Biochemist: The target is a putative addiction module antidote protein from Bdellovibrionales: MAKGAEFKKYLSNKLLDPKFAAEYIVSAIEENDSDFLNQALGDVVKAHGIADLAEETGIARQAIYAMTSKKGNPTLQNINKILNAIGLEITIKAKKSAS

The starting binder is a nanobody, numbered sequentially along its chain: DVQLVESGGGLVQPGGSLRLSCAASGDIRGVIDMGWYRQAPGKQRELVATITSGGSITYADSVKGRFTISRDNAKNTVYLQMNSLRPEDTAVYYCNAFIRRSGRMPFAYWGQGTLVTVSS

Co-folded model of the target and the binder:
Amino acid sequence: MAKGAEFKKYLSNKLLDPKFAAEYIVSAIEENDSDFLNQALGDVVKAHGIADLAEETGIARQAIYAMTSKKGNPTLQNINKILNAIGLEITIKAKKSAS
Amino acid sequence: DVQLVESGGGLVQPGGSLRLSCAASGDIRGVIDMGWYRQAPGKQRELVATITSGGSITYADSVKGRFTISRDNAKNTVYLQMNSLRPEDTAVYYCNAFIRRSGRMPFAYWGQGTLVTVSS
């Protein structure tokens, strides 16, 4: 019987792949609700290990918890540090016209 | 309310080829990735190949150079071209889609599986 713990393990394993993690985060941005972005970032940091990310980025563990909470307000600098630590970078693309 | 239907499995000799298809139906908006996993008897299900909605592809090391994943967006279908098949590729192959719904947590959908047997 599939359990919530099994799904979390499945998701965490997929989030270790930067290609999947990038698309996972992008899909949350497209929700137009910052709560989903914060949750997606939280899922990614949990998959990679908050203690390890804190050490690599120099961001305190408590700050990582706070910025990825539902009502967190992460700085762009901290988002960038975390994304770089997991093999991602932010890029900007012009929007395409709707057809 | 997404269904994934695999086809293309069968019995093939070592060195042979098969092409698997996975047709997706229902509300397929919000797909993060689609792909193929396989499960051999007595083993855990393992990733074979995935393709993200943005076009990024991941292969398991054991199939690189032999298997190719592709997608036909017009038909909502993902393909796995399997070449140079080996007995160790024998497994049930499952199609998978990871989908985010607006306002909800994401969910994984699975097909029923298609059996591939590679035997001399």

What does the site look like?

Structural biologist: It is mostly helical. The target offers a hydrophobic patch of Phe7, Tyr10, Leu11, Phe20 and Tyr24, along with charged Lys14, Asp17, Lys19, Glu23 and Glu31. All three nanobody CDR loops and some framework residues touch it. Every structure and outcome here is computed, not measured. The baseline is the best design so far, and mutations are always in the binder.

Biochemist: How would you label Asp33Ile/Ile57Tyr/Phe98Ile: beneficial, detrimental or neutral?

Structural biologist: Detrimental, by prediction. In CDR1, Ile33 adds packing but cannot keep aspartate's salt bridge to the target's Lys14. In CDR2, Tyr57 loses a backbone hydrogen bond to Lys19. In CDR3, Phe98 spans the hydrophobic patch, whereas isoleucine reaches only Phe7 and Phe20. The binder also shifts, and no one mutation can be blamed.

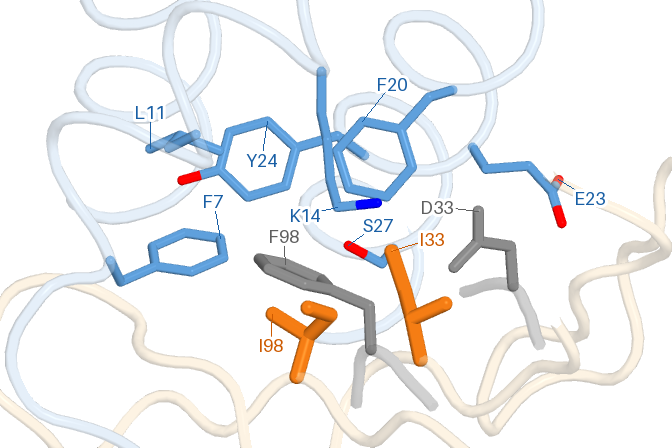
Phe98Ile and Asp33Ile near Phe7, Lys14 and Phe20, with old side chains gray, new ones orange and target residues blue. Throughout, dashed lines are the polar contacts of just the one model drawn; the discussion ignores those that don't recur across predictions.

Biochemist: Does Ile57Thr/Thr58Ser/Pro106Val make the association less stable?

Structural biologist: No, it is predicted to become more stable. Thr57 and Ser58 preserve the hydrogen bonds to the target's Lys19 and Asp17. In CDR3, Val106 keeps proline's contact with Tyr24 and adds Phe7. That extra packing may help, though the mutations come together and some contacts elsewhere disappear. This becomes the baseline.

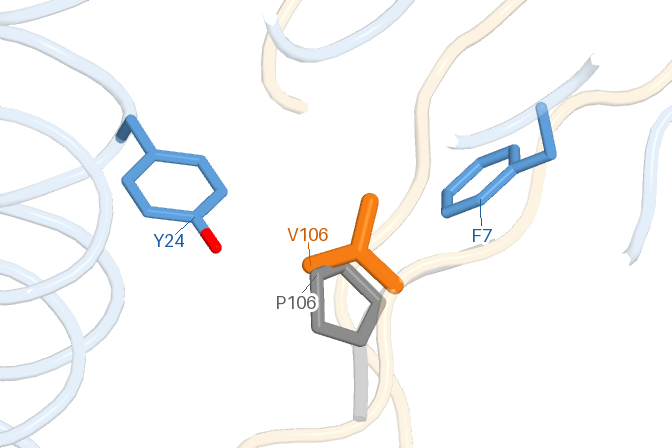
Pro106Val beside the target's Phe7 and Tyr24.

Biochemist: How would binding shift with Gly54Tyr/Ser58Arg/Arg100Tyr?

Structural biologist: It is expected to weaken sharply. Tyr54 engages the target's Glu23, and Arg58 forms a salt bridge with Asp17. In CDR3, Tyr100 reaches Glu31 but gives up arginine's hydrogen bonds to Ser27 and the Tyr24 backbone. The binder's framework residues Tyr37 and Trp110 also leave Tyr10. Those losses may outweigh the gains.

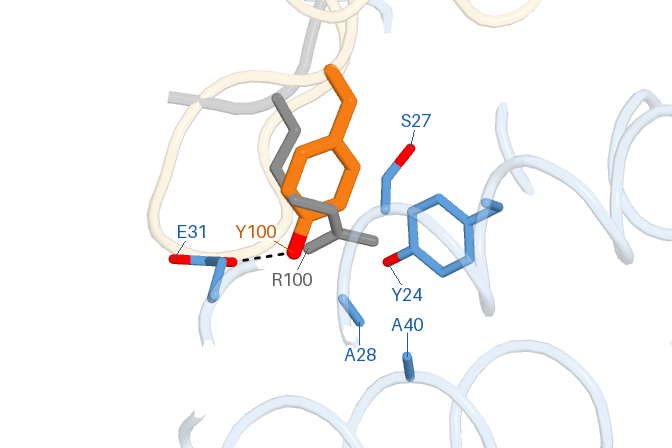
Arg100Tyr among the target's Tyr24, Ser27, Ala28 and Glu31.

Biochemist: Does Ile32Pro/Ser58Gln/Phe98Ile outperform the baseline?

Structural biologist: No, it falls far short in the prediction, with no reliable binding arrangement. In the baseline, Ile32 rests against the target's Phe20, Glu23 and Tyr24, Ser58 bonds to Asp17, and Phe98 covers the patch. Proline and isoleucine may leave that surface poorly filled.

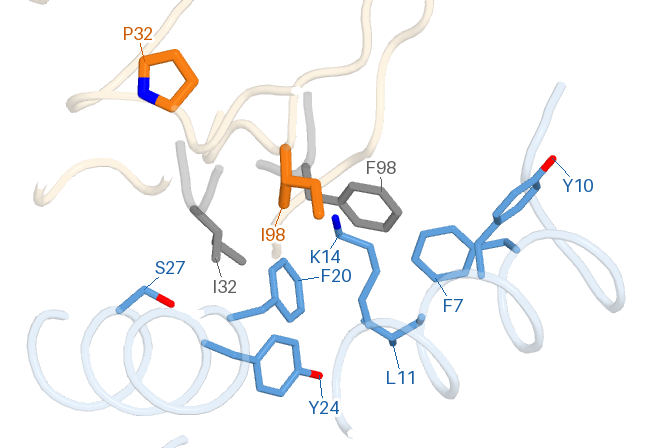
Phe98Ile and Ile32Pro overlaid on the baseline pose, near the target's Phe7, Phe20 and Tyr24.

Biochemist: What is the verdict on Phe98His/Arg100Gln/Arg104Tyr?

Structural biologist: Strongly detrimental, as modelled, and the binder cannot be placed with confidence. Histidine is more polar than the ring it replaces, and glutamine is shorter than Arg100 and uncharged. Arg104, which touches the target's Phe36 and Gln39, goes too. Any of these CDR3 mutations could contribute.

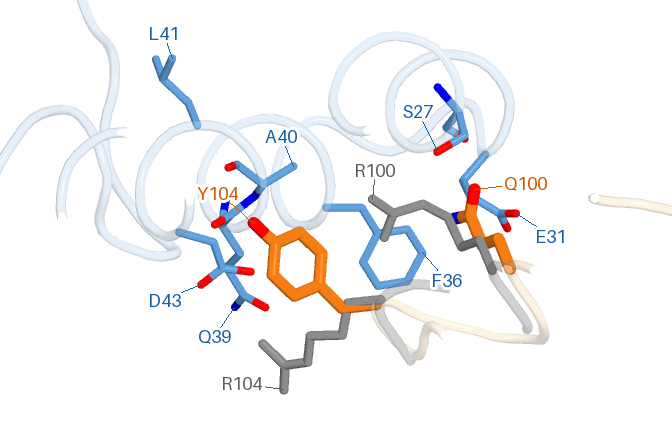
Arg100Gln and Arg104Tyr superimposed on the baseline pose, near the target's Ser27, Glu31, Phe36 and Gln39.

Biochemist: Does Val106Phe destabilize the complex?

Structural biologist: Yes, its predicted stability drops. The ring keeps the target's Phe7 and Tyr24 and adds Phe36, but the binder moves, and its Arg100 loses both Ala28 and the bond to the Tyr24 backbone. I infer that the extra bulk disturbs a good fit nearby.

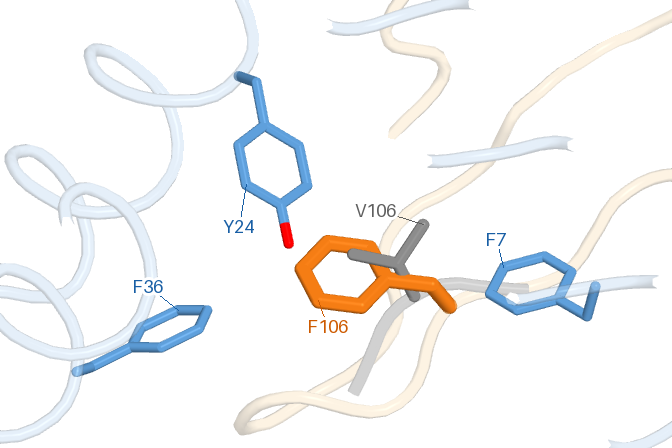
Val106Phe with the target's Phe7, Tyr24 and Phe36.

Biochemist: Which way would binding go with Asp33His/Ser53Phe/Arg104Lys?

Structural biologist: It would likely weaken a great deal, and no dependable pose emerges. Histidine lacks aspartate's negative charge for the target's Lys14, and phenylalanine lacks serine's hydroxyl for Glu23. Lysine retains the charge at 104, so the other two are my likelier suspects.

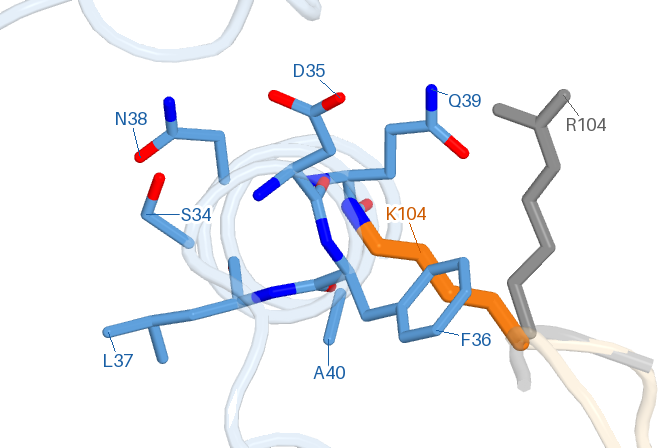
Arg104Lys laid onto the baseline pose, near the target's Phe36 and Gln39.

Biochemist: Would Ser53Tyr/Gly103Arg/Arg104Tyr beat the baseline?

Structural biologist: No, it is predicted to underperform. Unlike glycine, Arg103 packs against Phe36 and forms a salt bridge with the target's own Asp33. But Tyr53 and Tyr104 lose their predecessors' hydrogen bonds to Glu23 and Gln39. The pose changes, and the binder's Arg100 stops packing against Ser27 and Ala28. The new ion pair apparently does not compensate.

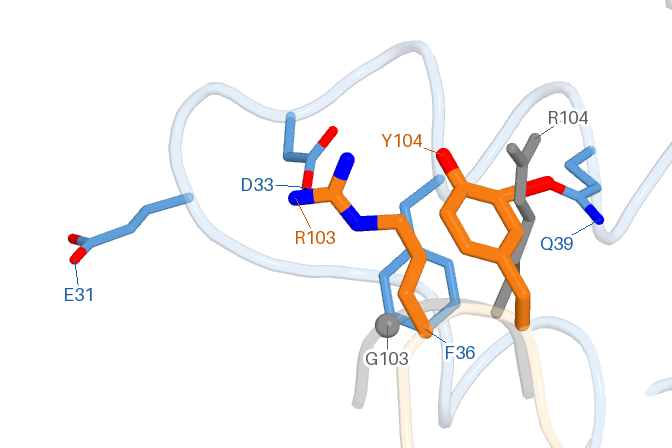
Arg104Tyr and Gly103Arg facing the target's Glu31, Asp33, Phe36 and Gln39.

Biochemist: How would you classify Asp33Phe/Arg100Val/Val106Met?

Structural biologist: Highly detrimental in the prediction, which yields no trustworthy complex. Nonpolar side chains cannot reproduce the binder's salt bridge from Asp33 to Lys14 or its hydrogen bonds from Arg100, which plausibly matters. Methionine's part cannot be separated out.

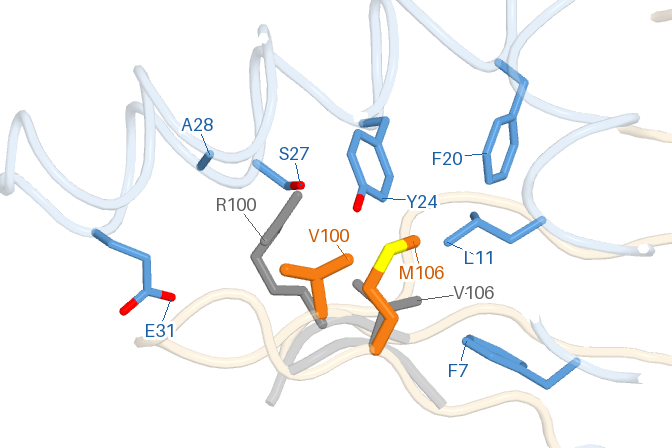
Arg100Val and Val106Met overlaid on the baseline pose, near the target's Phe7, Tyr24 and Ser27.

Biochemist: Is the association less stable with Arg104Gly?

Structural biologist: No, it is computed to be more stable. Arginine packs against the target's Phe36 and bonds to Gln39, but sits near Lys70, another positive charge. Glycine only brushes Glu31 and Phe36, while the binder's Arg100 gains contact with Glu31. Less repulsion or a more flexible loop could explain it. The Tyr104 mutants also drop the charge, but their other mutations cloud the comparison. Gly104 joins the baseline.

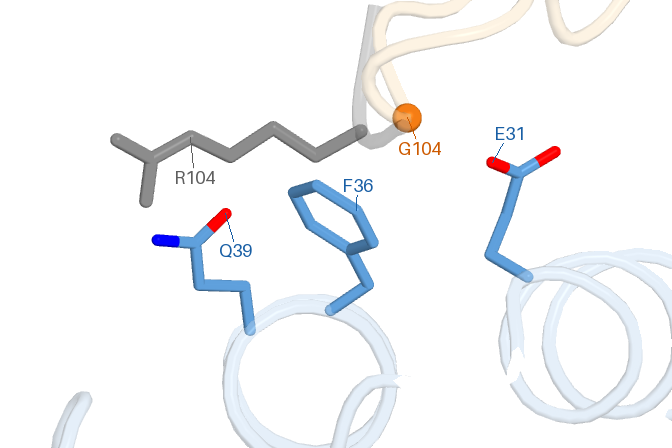
Arg104Gly near the target's Glu31, Phe36 and Gln39.

Biochemist: What would Asp33Trp/Arg100Ser/Ala108Ser do to binding?

Structural biologist: A steep decline is expected, with no credible docked position. Tryptophan cannot form the salt bridge with the target's Lys14, and Ser100 is probably too short to span Tyr24 to Glu31. Ser108 also puts a hydroxyl in CDR3 where alanine meets Phe7.

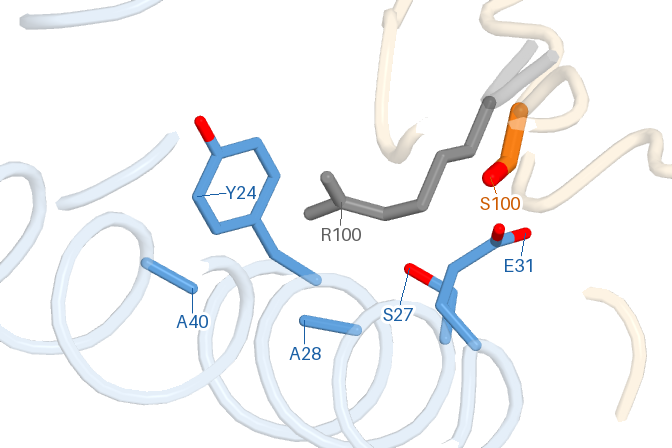
Arg100Ser superimposed on the baseline pose, beside the target's Tyr24, Ser27 and Glu31.

Biochemist: Does Thr52Val/Ser53Arg/Ser56Ala do better than the baseline?

Structural biologist: Yes, it is predicted to outperform it. In CDR2, Val52 and Ala56 keep the packing against the target's Lys19. Where serine hydrogen-bonds to Glu23, Arg53 forms salt bridges with both Glu23 and Glu30. Glu31 also gains a salt bridge from the binder's Arg100 and backbone hydrogen bonds from Gly103 and Gly104. Matching this acidic stretch seems the likely benefit, though Arg53 is not isolated. All three carry forward.

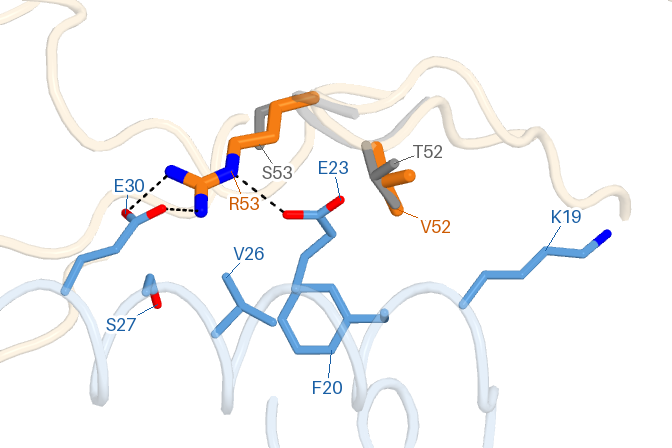
Thr52Val and Ser53Arg with the target's Lys19, Glu23 and Glu30.

Biochemist: Which label fits Thr57Lys/Arg100Leu/Ser102Ala?

Structural biologist: Detrimental, according to the model. Lys57 keeps the backbone bond to the target's Lys19, and Ser102 has little contact to lose. Leu100 packs against Ser27, Glu31 and Phe36 but makes none of arginine's polar links, and the binder's two glycines release Glu31. Packing seems a poor substitute here.

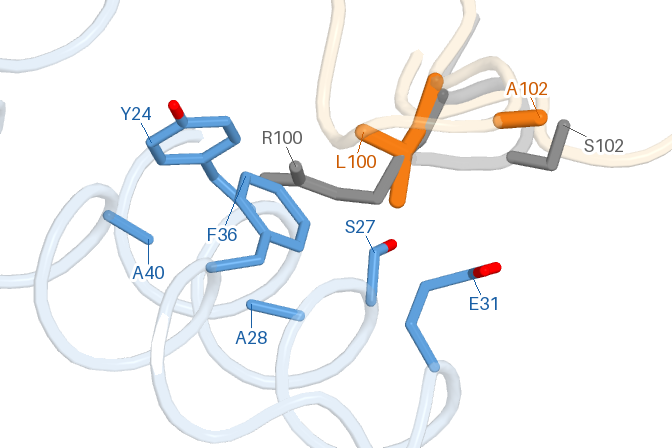
Arg100Leu and Ser102Ala near the target's Ser27, Glu31 and Phe36.

Biochemist: Does Ile32Lys/Arg100Lys/Val106Ile reduce the complex's stability?

Structural biologist: Yes, severely by prediction, and the binding mode is left uncertain. Lys32 brings a charge to where isoleucine meets the target's Phe20 and Tyr24. Lys100 stays positive but lacks arginine's branched hydrogen-bonding group, and Ile106 adds bulk. Their shares are unknown.

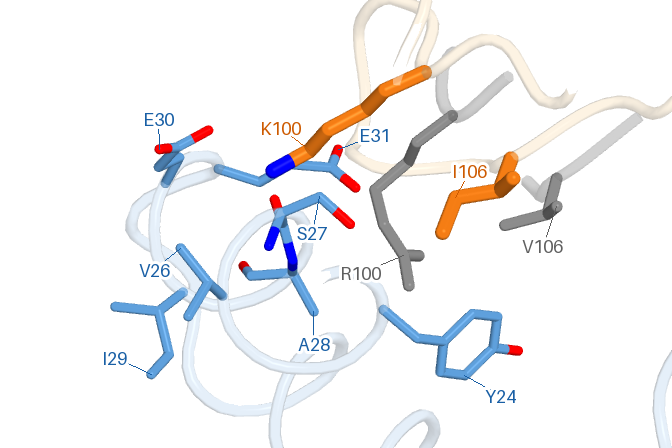
Arg100Lys and Val106Ile laid onto the baseline pose, near the target's Tyr24, Ser27 and Glu31.

Biochemist: How would binding respond to Arg100Asn/Val106Ala/Ala108Pro?

Structural biologist: It would probably weaken, going by the model. Asn100 hydrogen-bonds to the target's Ser27 and Glu31, but lacks arginine's salt bridge, packing and reach to the Tyr24 backbone. Ala106 and Pro108 retain their contacts with Tyr24 and Phe7, while the binder's Phe98 trades Phe7 for Tyr10. Polarity alone may not suffice at 100.

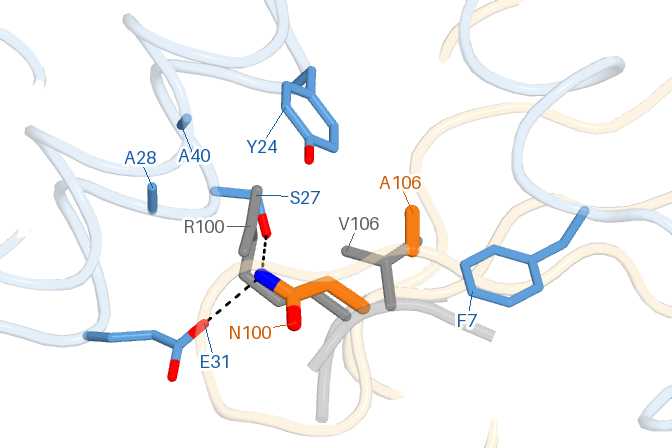
Arg100Asn and Val106Ala among the target's Phe7, Tyr24, Ser27 and Glu31.

Biochemist: Is Asp33Tyr an improvement on the baseline?

Structural biologist: No, it is predicted to bind far more weakly. Tyrosine packs against the target's Lys14 and Phe20, but the salt bridge is gone. Farther away, the binder's Arg100, Gly103 and Gly104 lose their polar links to Glu31. This single mutation suggests that the ion pair helps seat the whole binder, which fits every other replacement of its Asp33.

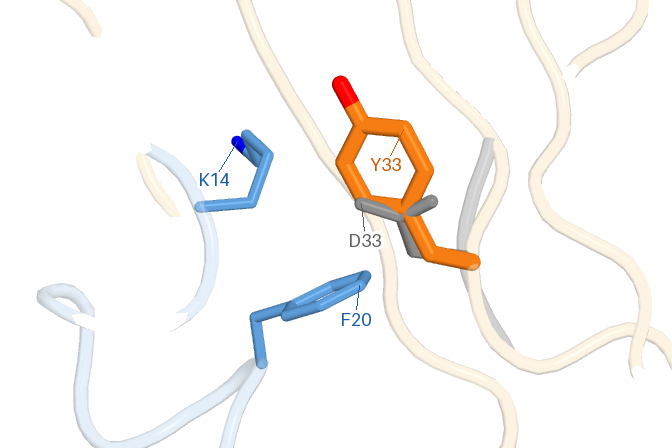
Asp33Tyr against the target's Lys14 and Phe20.

Biochemist: Is Ser58Ala/Phe98Ile/Arg100Val beneficial, detrimental or neutral?

Structural biologist: Very detrimental, as computed. Ala58 cannot keep serine's bond to the target's Asp17. Ile98 picks up Tyr10 but loses Phe7 and Leu11, and Val100 offers only packing. The backbone bonds to Lys19 and Glu31 vanish too. New framework and CDR3 bonds to Tyr10 apparently cannot offset such widespread losses.

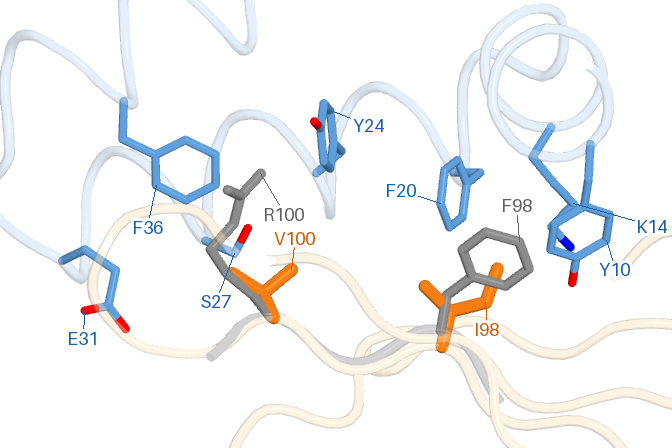
Arg100Val and Phe98Ile near the target's Tyr10, Phe20, Tyr24 and Ser27.

Biochemist: Does Val52Thr/Arg53Ser/Phe98Val loosen the association?

Structural biologist: Yes, it is expected to be less stable. Restoring Thr52 and Ser53 swaps the salt bridges to the target's Glu23 and Glu30 for a hydrogen bond to Glu23. Val98 reaches Tyr10 but misses Phe7 and Leu11, and the polar links to Glu31 lapse. Both the lost charge and the smaller side chain may count.

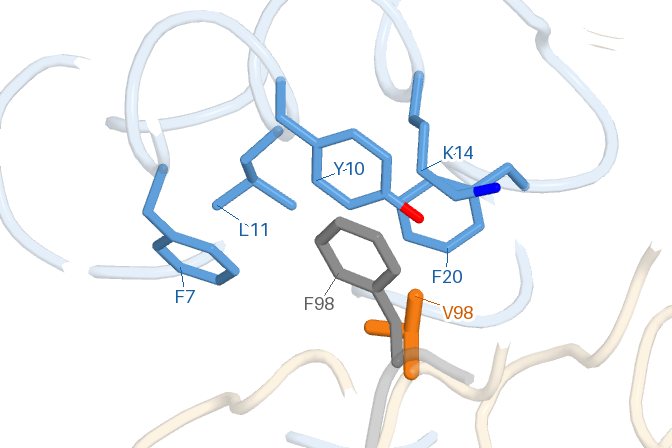
Phe98Val among the target's Phe7, Tyr10, Leu11, Lys14 and Phe20.

Biochemist: Which design comes out best overall?

Structural biologist: The one carrying Thr52Val/Ser53Arg/Ser56Ala/Ile57Thr/Thr58Ser/Arg104Gly/Pro106Val. It is predicted to bind far better than the start, with a confidently modelled interface. Its sequence is: DVQLVESGGGLVQPGGSLRLSCAASGDIRGVIDMGWYRQAPGKQRELVATIVRGGATSYADSVKGRFTISRDNAKNTVYLQMNSLRPEDTAVYYCNAFIRRSGGMVFAYWGQGTLVTVSS

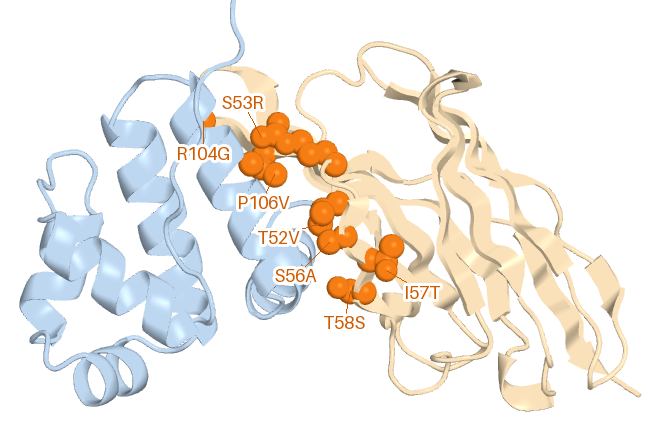
The final complex, with the target pale blue, the binder pale orange and side chains that differ from the start as orange spheres.

Biochemist: So what does this target want from a binder?

Structural biologist: The predictions favor a hydrophobic center with matched charges around it. The binder's Phe98 covers the target's Phe7, Leu11 and Phe20, supported by Ile32 and Val106 against Tyr24, and by Tyr37 and Trp110 against Tyr10. Aspartate at binder position 33 pairs with Lys14. Arginines at 53 and 100 serve the target's Glu23, Glu30 and Glu31, with Arg100 also bonding to Ser27 and the Tyr24 backbone. Glycines at 103 and 104 offer their backbones to Glu31, and a small hydroxyl side chain at 58 suits Asp17.

Single mutations argue against tyrosine at 33, phenylalanine at 106 and arginine at 104. The predictions also disfavor every replacement of Ile32, Phe98 or Arg100, though those always come with other mutations. Above all, they discourage trading a well-placed salt bridge or hydrogen bond for extra bulk.